# Mutating a nanobody against chloroplast IF-1

The target is chloroplastic translation initiation factor IF-1 from Magnoliopsida: MKEQKWIHEGLITESLPNGMFRVRLDNENMILGYVSGRIRRSFIRILPGDRVKIEVSRYDSTKGRIIYRIRNKDSNN

The starting nanobody, numbered sequentially rather than by an antibody scheme, is: EVQLVESGGGTVQPGGSLRLSCEVSGTTVSRAASGWDRQAPGKQRELVATIFRDGDIFYADSVKGRFAISRDKDKNTVYLEMNNLKPEDTAVYYCDVLYFSRSSGRRKFSWGQGTQVTVSS

Predicted complex (target, then binder):
Amino acid sequence: MKEQKWIHEGLITESLPNGMFRVRLDNENMILGYVSGRIRRSFIRILPGDRVKIEVSRYDSTKGRIIYRIRNKDSNN
Amino acid sequence: EVQLVESGGGTVQPGGSLRLSCEVSGTTVSRAASGWDRQAPGKQRELVATIFRDGDIFYADSVKGRFAISRDKDKNTVYLEMNNLKPEDTAVYYCDVLYFSRSSGRRKFSWGQGTQVTVSS
């Protein structure tokens, strides 16, 4: 039914002001990402080099909402 | 490939207006996300405005209400109207596009060479 097909992982390549970022998805496509209100309210700082989960717009694949900062842990590199 | 040619920069007094233009070739602006970045000396590049493929528009808080981004599909051109300019708007302004590159098979960004905007009394 509704799956995570619109949720991608990617790397923050450039931090822009006002909660905007250039993101390289794991499929090598670039996208313009913006932080969700939840991330903004939690004061999570996103920096170049961070990995994120981003919900790509179903109607415009050039934009997406950053919903989660992936913490580097014992998962994968 | 994709080429971006900016124009419309210059020197104006505070409170003045300028209109920047970016002629795009090699891709169609209606199928891309387009925007303007700026970089002042010694500062990080900042996104000023974006018009997404679906027509949604984003502005940086520092320019909201003073700047207006638009595009003309027939001329394949992106514009930035800048009103009530302030000394802190002084920067090199770069046009950017996020488009699908057929040669690389992926979506990527491209930038122009930039056009200088100087606001001085």

All structures and binding effects described here are computed predictions, not measurements.

## CDR2 and CDR3

In the first trial, F52->L, R106->N and K108->H appear to impair predicted binding severely. In the starting binder, F52 in CDR2 rests against target L32 and K63. In CDR3, R106 forms a salt bridge with target E28, while K108 only grazes target M30. The variant has no reliable pose, but losing both an aromatic ring and a charge pair is a plausible cause.

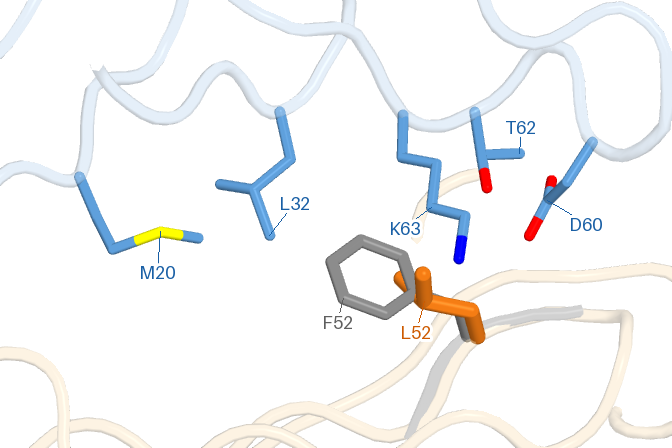
F52->L overlaid on the earlier pose, with the old side chain gray, the new one orange and target residues, including L32 and K63, blue. Throughout, dashed lines are the polar contacts of just the one model drawn; the text counts only contacts that most of the models share.

The predicted effect of T50->E with D56->N is detrimental. Binder D56 pairs with target K63, and asparagine keeps its shape while removing its charge. Binder T50 lies at the edge of target L32, a hydrophobic neighbor that may suit glutamate poorly. Either mutation could be responsible.

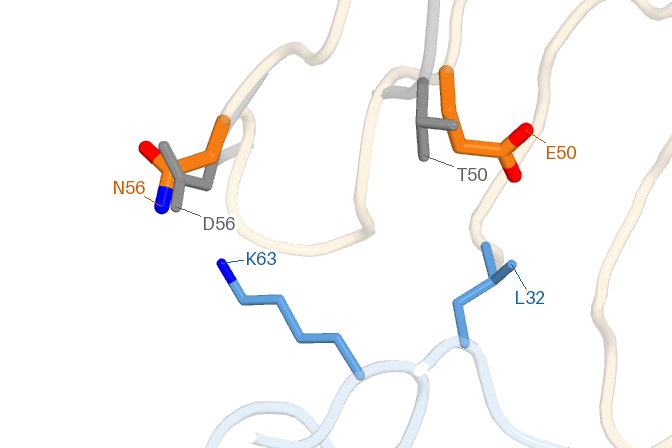
T50->E and D56->N with target L32 and K63.

Next come D54->E and Y59->R: a worse binder, by prediction. Binder D54 has mixed surroundings, forming a salt bridge with target K63 while sitting close to the like-charged target D60. Binder Y59 just brushes target N18. The variant cannot be placed with confidence, and the old contacts do not reveal which mutation hurts.

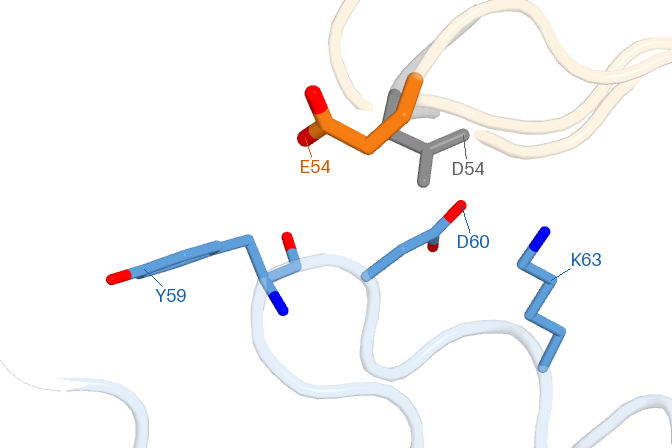
D54->E with target Y59, D60 and K63.

The variant with L98->I and R107->T is expected to bind less tightly than the best design so far, still the starting one. Binder L98 nestles against target M30, I31 and T62. Binder R107 lies along target N29, S61 and T62, hydrogen bonding to S61 and pairing backbones with target M30. Both replacements branch close to the backbone, which may disturb this fit.

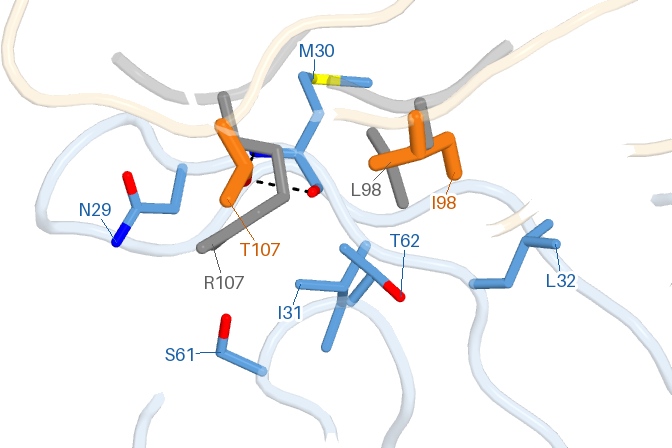
R107->T and L98->I with target N29 through L32, S61 and T62.

With D54->E and F109->W, the binder's modelled hold on the target is stronger. Binder F109 covers target R22, M30 and L32, and the larger tryptophan also reaches I31. Binder E54 gives up the salt bridge to target K63, keeps a backbone hydrogen bond to target D60 and gains contact with target Y59. Elsewhere, binder L47 meets target L32, while binder R53 loses its bond to target D60.

Because D54->E also appears in a losing pair, broader hydrophobic coverage by tryptophan is the likelier explanation, though it is not tested alone. Both mutations carry forward.

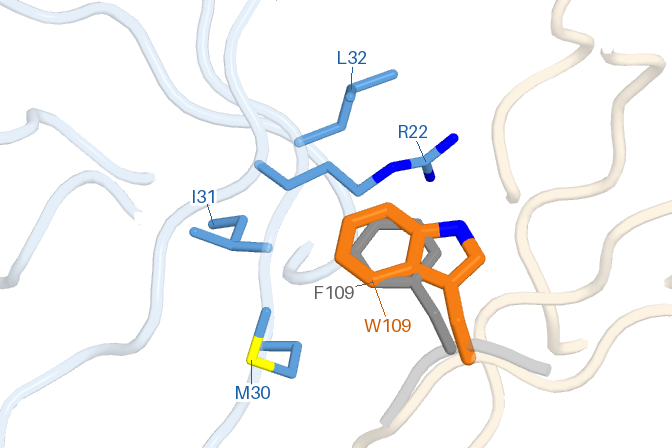
F109->W with target R22, M30, I31 and L32.

## Around target T62 and K63

For A32->S, A33->Q and F52->L, the predicted verdict is strongly unfavorable. In the binder's CDR1, A33 sits against target T62 and A32 skims it, while binder F52 now spans target L32, T62 and K63. No dependable pose emerges. Glutamine may crowd a space that suits alanine, and leucine offers less surface than the ring it replaces.

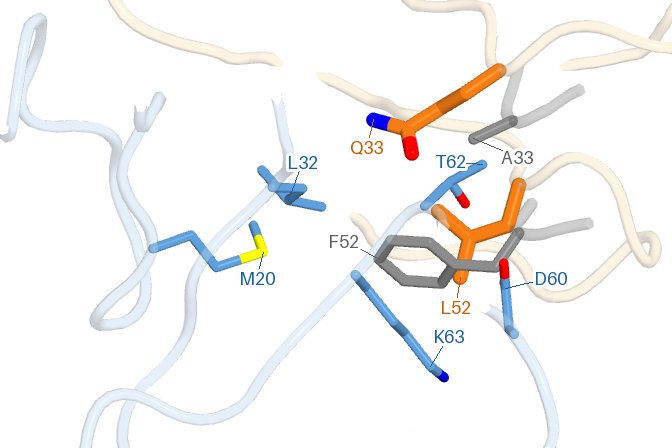
F52->L and A33->Q overlaid on the earlier pose, with target L32, T62 and K63.

Together, D56->L and L98->M appear to weaken predicted binding greatly, and the nanobody adopts a different pose. Binder position 56 trades its salt bridge with target K63 for contact with N29. Position 98 leaves target M30, I31 and T62 for target E3, R58 and Y59. These new contacts reflect a relocated binder, suggesting that the original arrangement has lost an anchor.

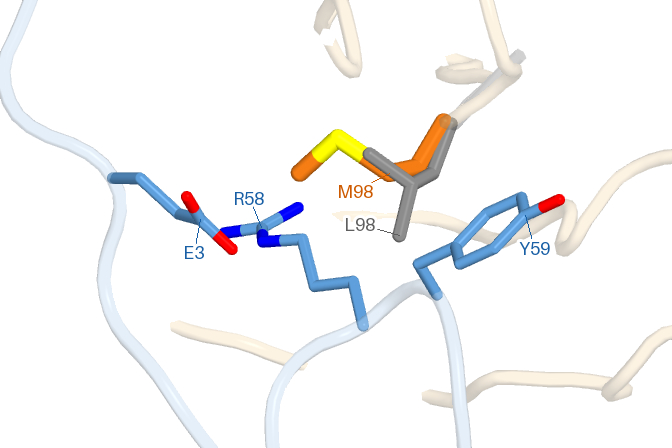
L98->M with target E3, R58 and Y59, the earlier binder overlaid on the variant's pose.

The computed effect of T50->I, D56->S and R107->M is highly detrimental. Binder T50 now rests on target L32, and D56 still pairs with target K63. Serine cannot form that salt bridge, and methionine keeps much of arginine's length without a polar tip to offer target S61. Lost polar contacts may explain the result, although the variant's placement is uncertain.

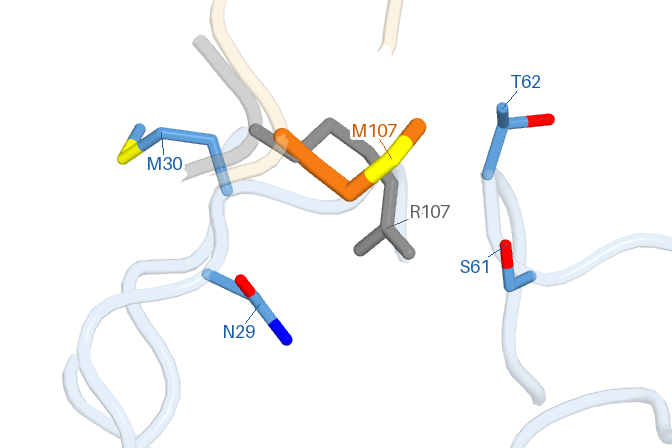
R107->M with target N29, M30, S61 and T62.

## Near target E28 and D60

R53->T, R106->Y and R107->N make a much worse binder in the prediction. Binder T53 hydrogen bonds to target D60, where R53 bonded to the backbone of target Y59, but binder E54 loses its hold on D60. Binder Y106 lies along target N27 to N29 without the old hydrogen bond to N27. Binder N107 still bonds to target N29, M30 and S61.

So much contact survives that it does not readily explain the drop. Removing three positive charges near the target's acidic E28 and D60 may matter.

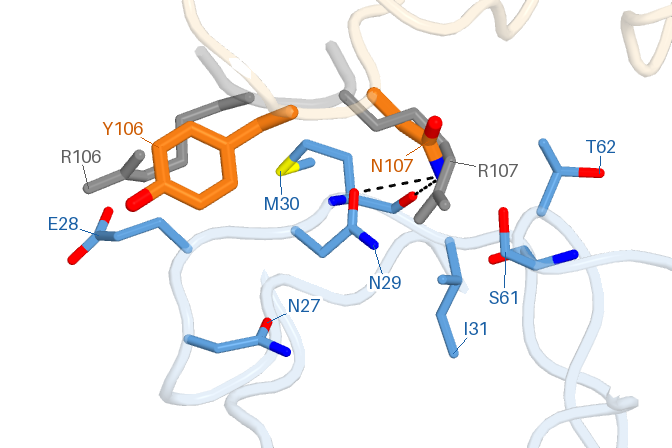
R107->N and R106->Y with target N27, E28, N29, M30 and S61.

The variant carrying F52->Q, R53->Y and W109->Q is predicted to bind far less tightly than the best design so far, and it has no convincing pose. Tyrosine replaces the arginine that bonds to the backbone of target Y59. Meanwhile, two binder rings that touch target L32 become flexible, polar glutamines, probably poor partners for a hydrophobic surface.

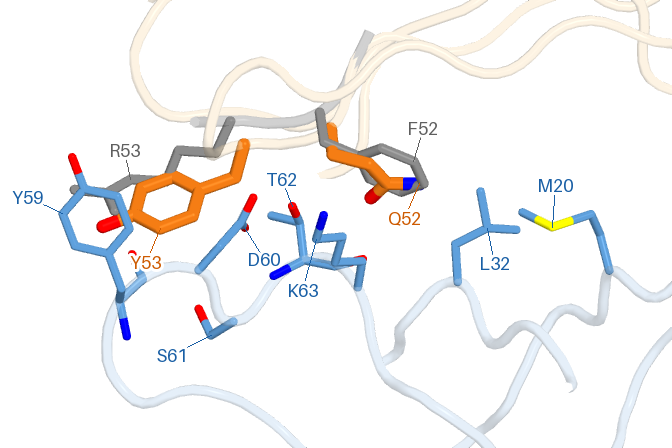
F52->Q and R53->Y overlaid on the earlier pose, with target L32 and Y59 through K63.

With A33->S, F52->E and E54->H, the binder's computed hold is much weaker. Beforehand, binder A33 and F52 share target T62, and binder E54 touches target Y59 and D60. The new contacts are uncertain. Glutamate at 52 could in principle pair with target K63, but burying its charge beside target L32 would probably be costly.

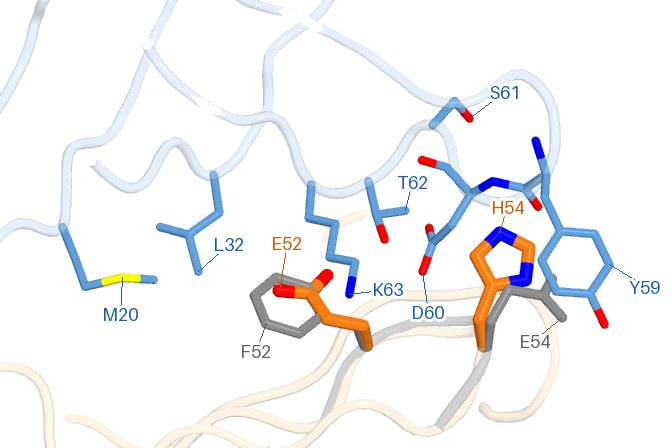
F52->E and E54->H overlaid on the earlier pose, with target L32, D60, T62 and K63.

## The target strands carrying M20 and M30 to L32

Looking at T50->V, E54->I and F58->I, the predicted verdict is very unfavorable. Binder V50 still meets target L32. Binder I54 touches target D60 but loses the backbone hydrogen bond and the contact with target Y59, while binder I58 keeps target M20 and lets go of N18. Binder L47 also parts from target L32. Several small losses may add up, and extra hydrophobic side chains do not compensate.

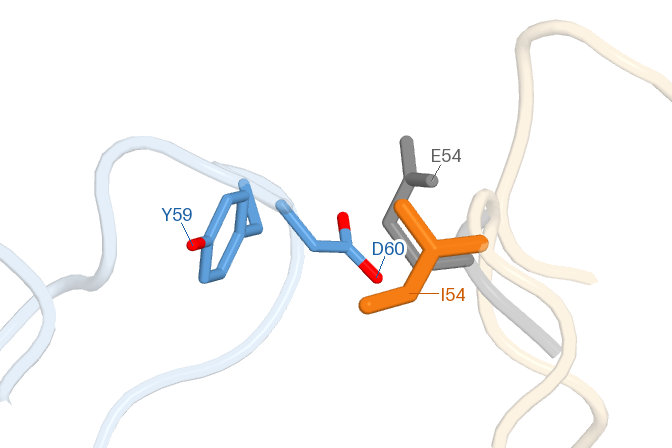
E54->I with target Y59 and D60.

A32->L and L98->P appear to damage predicted binding badly, leaving no trustworthy pose. Leucine adds bulk where binder A32 only skims target T62. Proline restricts the backbone and lacks the reach of binder L98, so it may fail to cover target M30, I31 and T62.

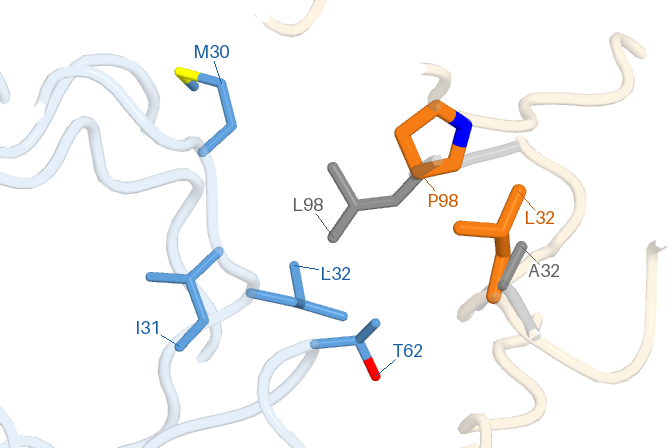
L98->P and A32->L overlaid on the earlier pose, with target M30, I31, L32 and T62.

The modelled effect of D96->E with L98->Q is sharply detrimental. Binder D96 pairs with target R22 in the starting design but has no stable target contact in the best design so far. Glutamine at 98 would put an amide against hydrophobic target M30 and I31. That is a plausible mismatch, though an indirect effect from position 96 remains possible.

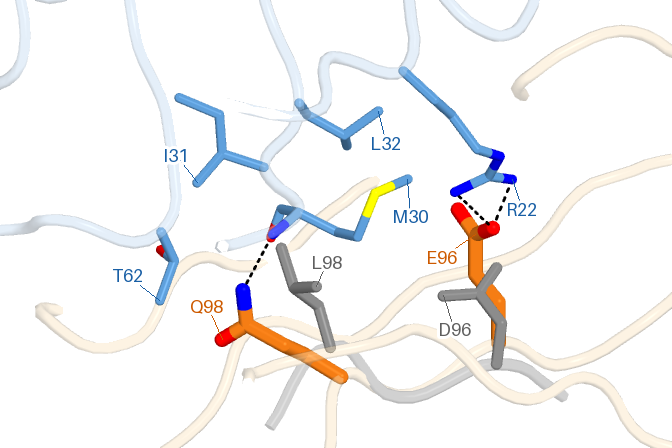
L98->Q and D96->E with target R22, M30, I31 and T62.

F52->Q and R107->N: a far worse predicted binder. This pair removes the binder ring lying on target L32, T62 and K63, and shortens the side chain running along target N29 and S61. No clear pose results. Each mutation has already appeared in another losing combination, which casts suspicion on both without separating them.

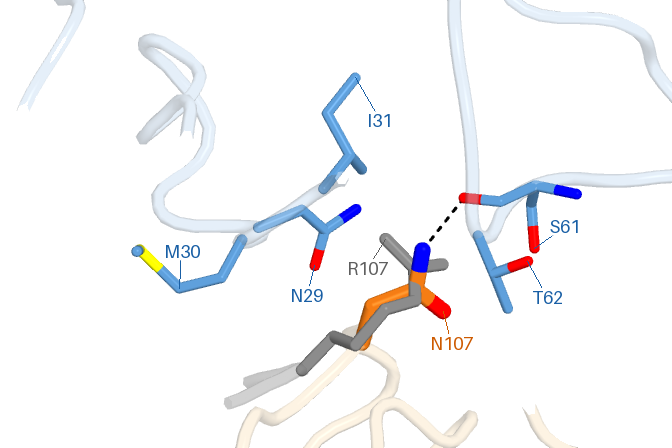
R107->N with target N29, M30, S61 and T62.

## Target L32 and its neighbors

The variant with S30->G, F52->W and R106->K is expected to bind more tightly than the best design so far. Binder W52 keeps target L32, T62 and K63, extends to M20, and hydrogen bonds to the target backbone at L32 and T62. Tryptophan offers a wider ring than phenylalanine, plus an NH donor, which may suit this mix of hydrophobic side chains and exposed backbone.

Binder K106 forms a salt bridge with target E28, and binder R53 gains hydrogen bonds to target D60 and S61. Binder position 30 has no lasting target contact before or after. The credit cannot be divided, and all three mutations carry forward.

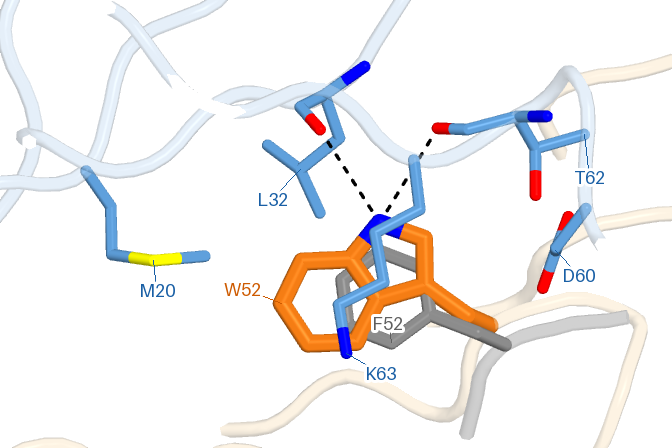
F52->W with target M20, L32, T62 and K63.

With K106->N and W109->I, the predicted hold on the target is far weaker. Asparagine cannot replace binder K106 in its salt bridge with target E28. Isoleucine is hydrophobic but probably too small to span target R22, M30, I31 and L32 as binder W109 does. The variant's own contacts cannot be assigned reliably.

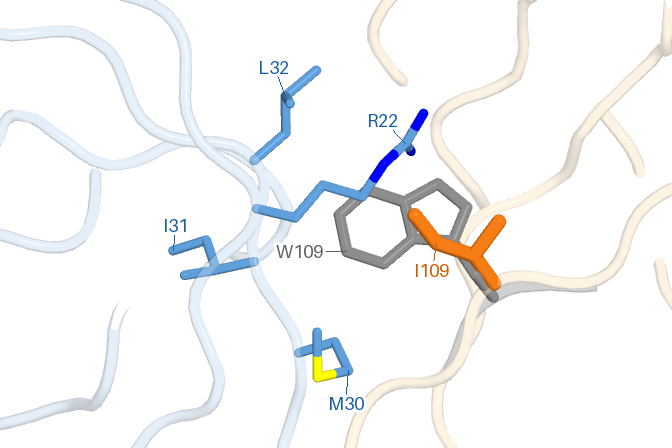
W109->I overlaid on the earlier pose, with target R22, M30, I31 and L32.

For W52->F, F58->Y and R107->W, the computed verdict is heavily unfavorable. Binder F52 loses target M20, T62 and the hydrogen bonds to the target backbone. Binder W107 preserves its backbone bonds to target N29 and M30 but no longer hydrogen bonds to target S61, and neither does binder R53. Binder Y58 gains a hydrogen bond to target N18, apparently too little to offset these losses.

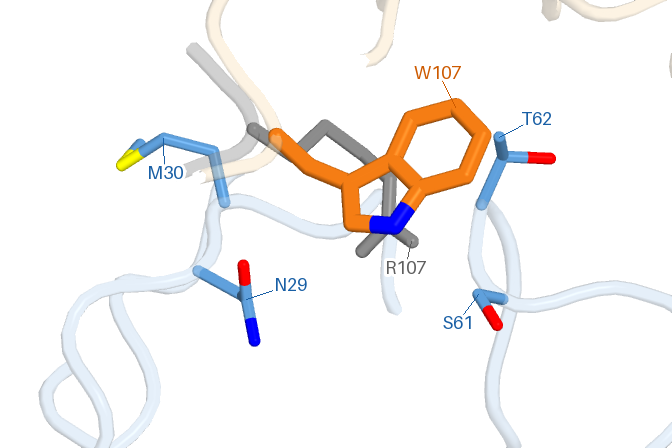
R107->W with target N29, M30, S61 and T62.

## The whole interface

The best design overall carries S30->G, F52->W, D54->E, R106->K and F109->W. It has a confidently modelled interface and is predicted to bind far better than the starting nanobody.

Its sequence is: EVQLVESGGGTVQPGGSLRLSCEVSGTTVGRAASGWDRQAPGKQRELVATIWREGDIFYADSVKGRFAISRDKDKNTVYLEMNNLKPEDTAVYYCDVLYFSRSSGKRKWSWGQGTQVTVSS

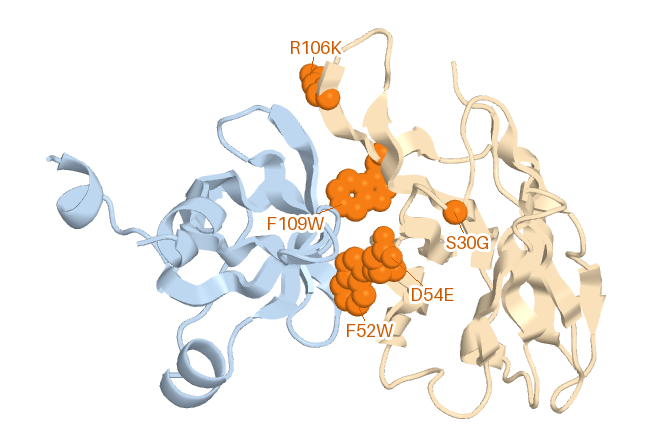
The final complex, with the target pale blue, the binder pale orange and side chains that differ from the start as orange spheres.

Every trial changes several residues, so preferences at single positions are inferences. The predictions favor broad aromatic side chains over the target's hydrophobic strands: binder W52 across target M20 and L32, where it also bonds to backbone, and binder W109 across target R22 and M30 to L32. They also favor keeping binder L98 against target M30 and I31, and a small A33 beside target T62.

Around that center, they favor matched charges and hydrogen bonds. Binder D56 pairs with target K63, binder K106 with target E28, and binder R107 links target N29, M30 and S61. Binder R53 and E54 hold the loop at target D60, and binder F58 covers target N18 and M20. The framework contributes too, including binder D37 and W111 at target R22, though no trial tests it.

The predictions argue against smaller or non-aromatic side chains at binder positions 52 and 109, removing the charge at 53, 56 or 106, and replacing L98 or R107. What they favor is wider ring coverage of the hydrophobic center, with the polar contacts around it largely preserved.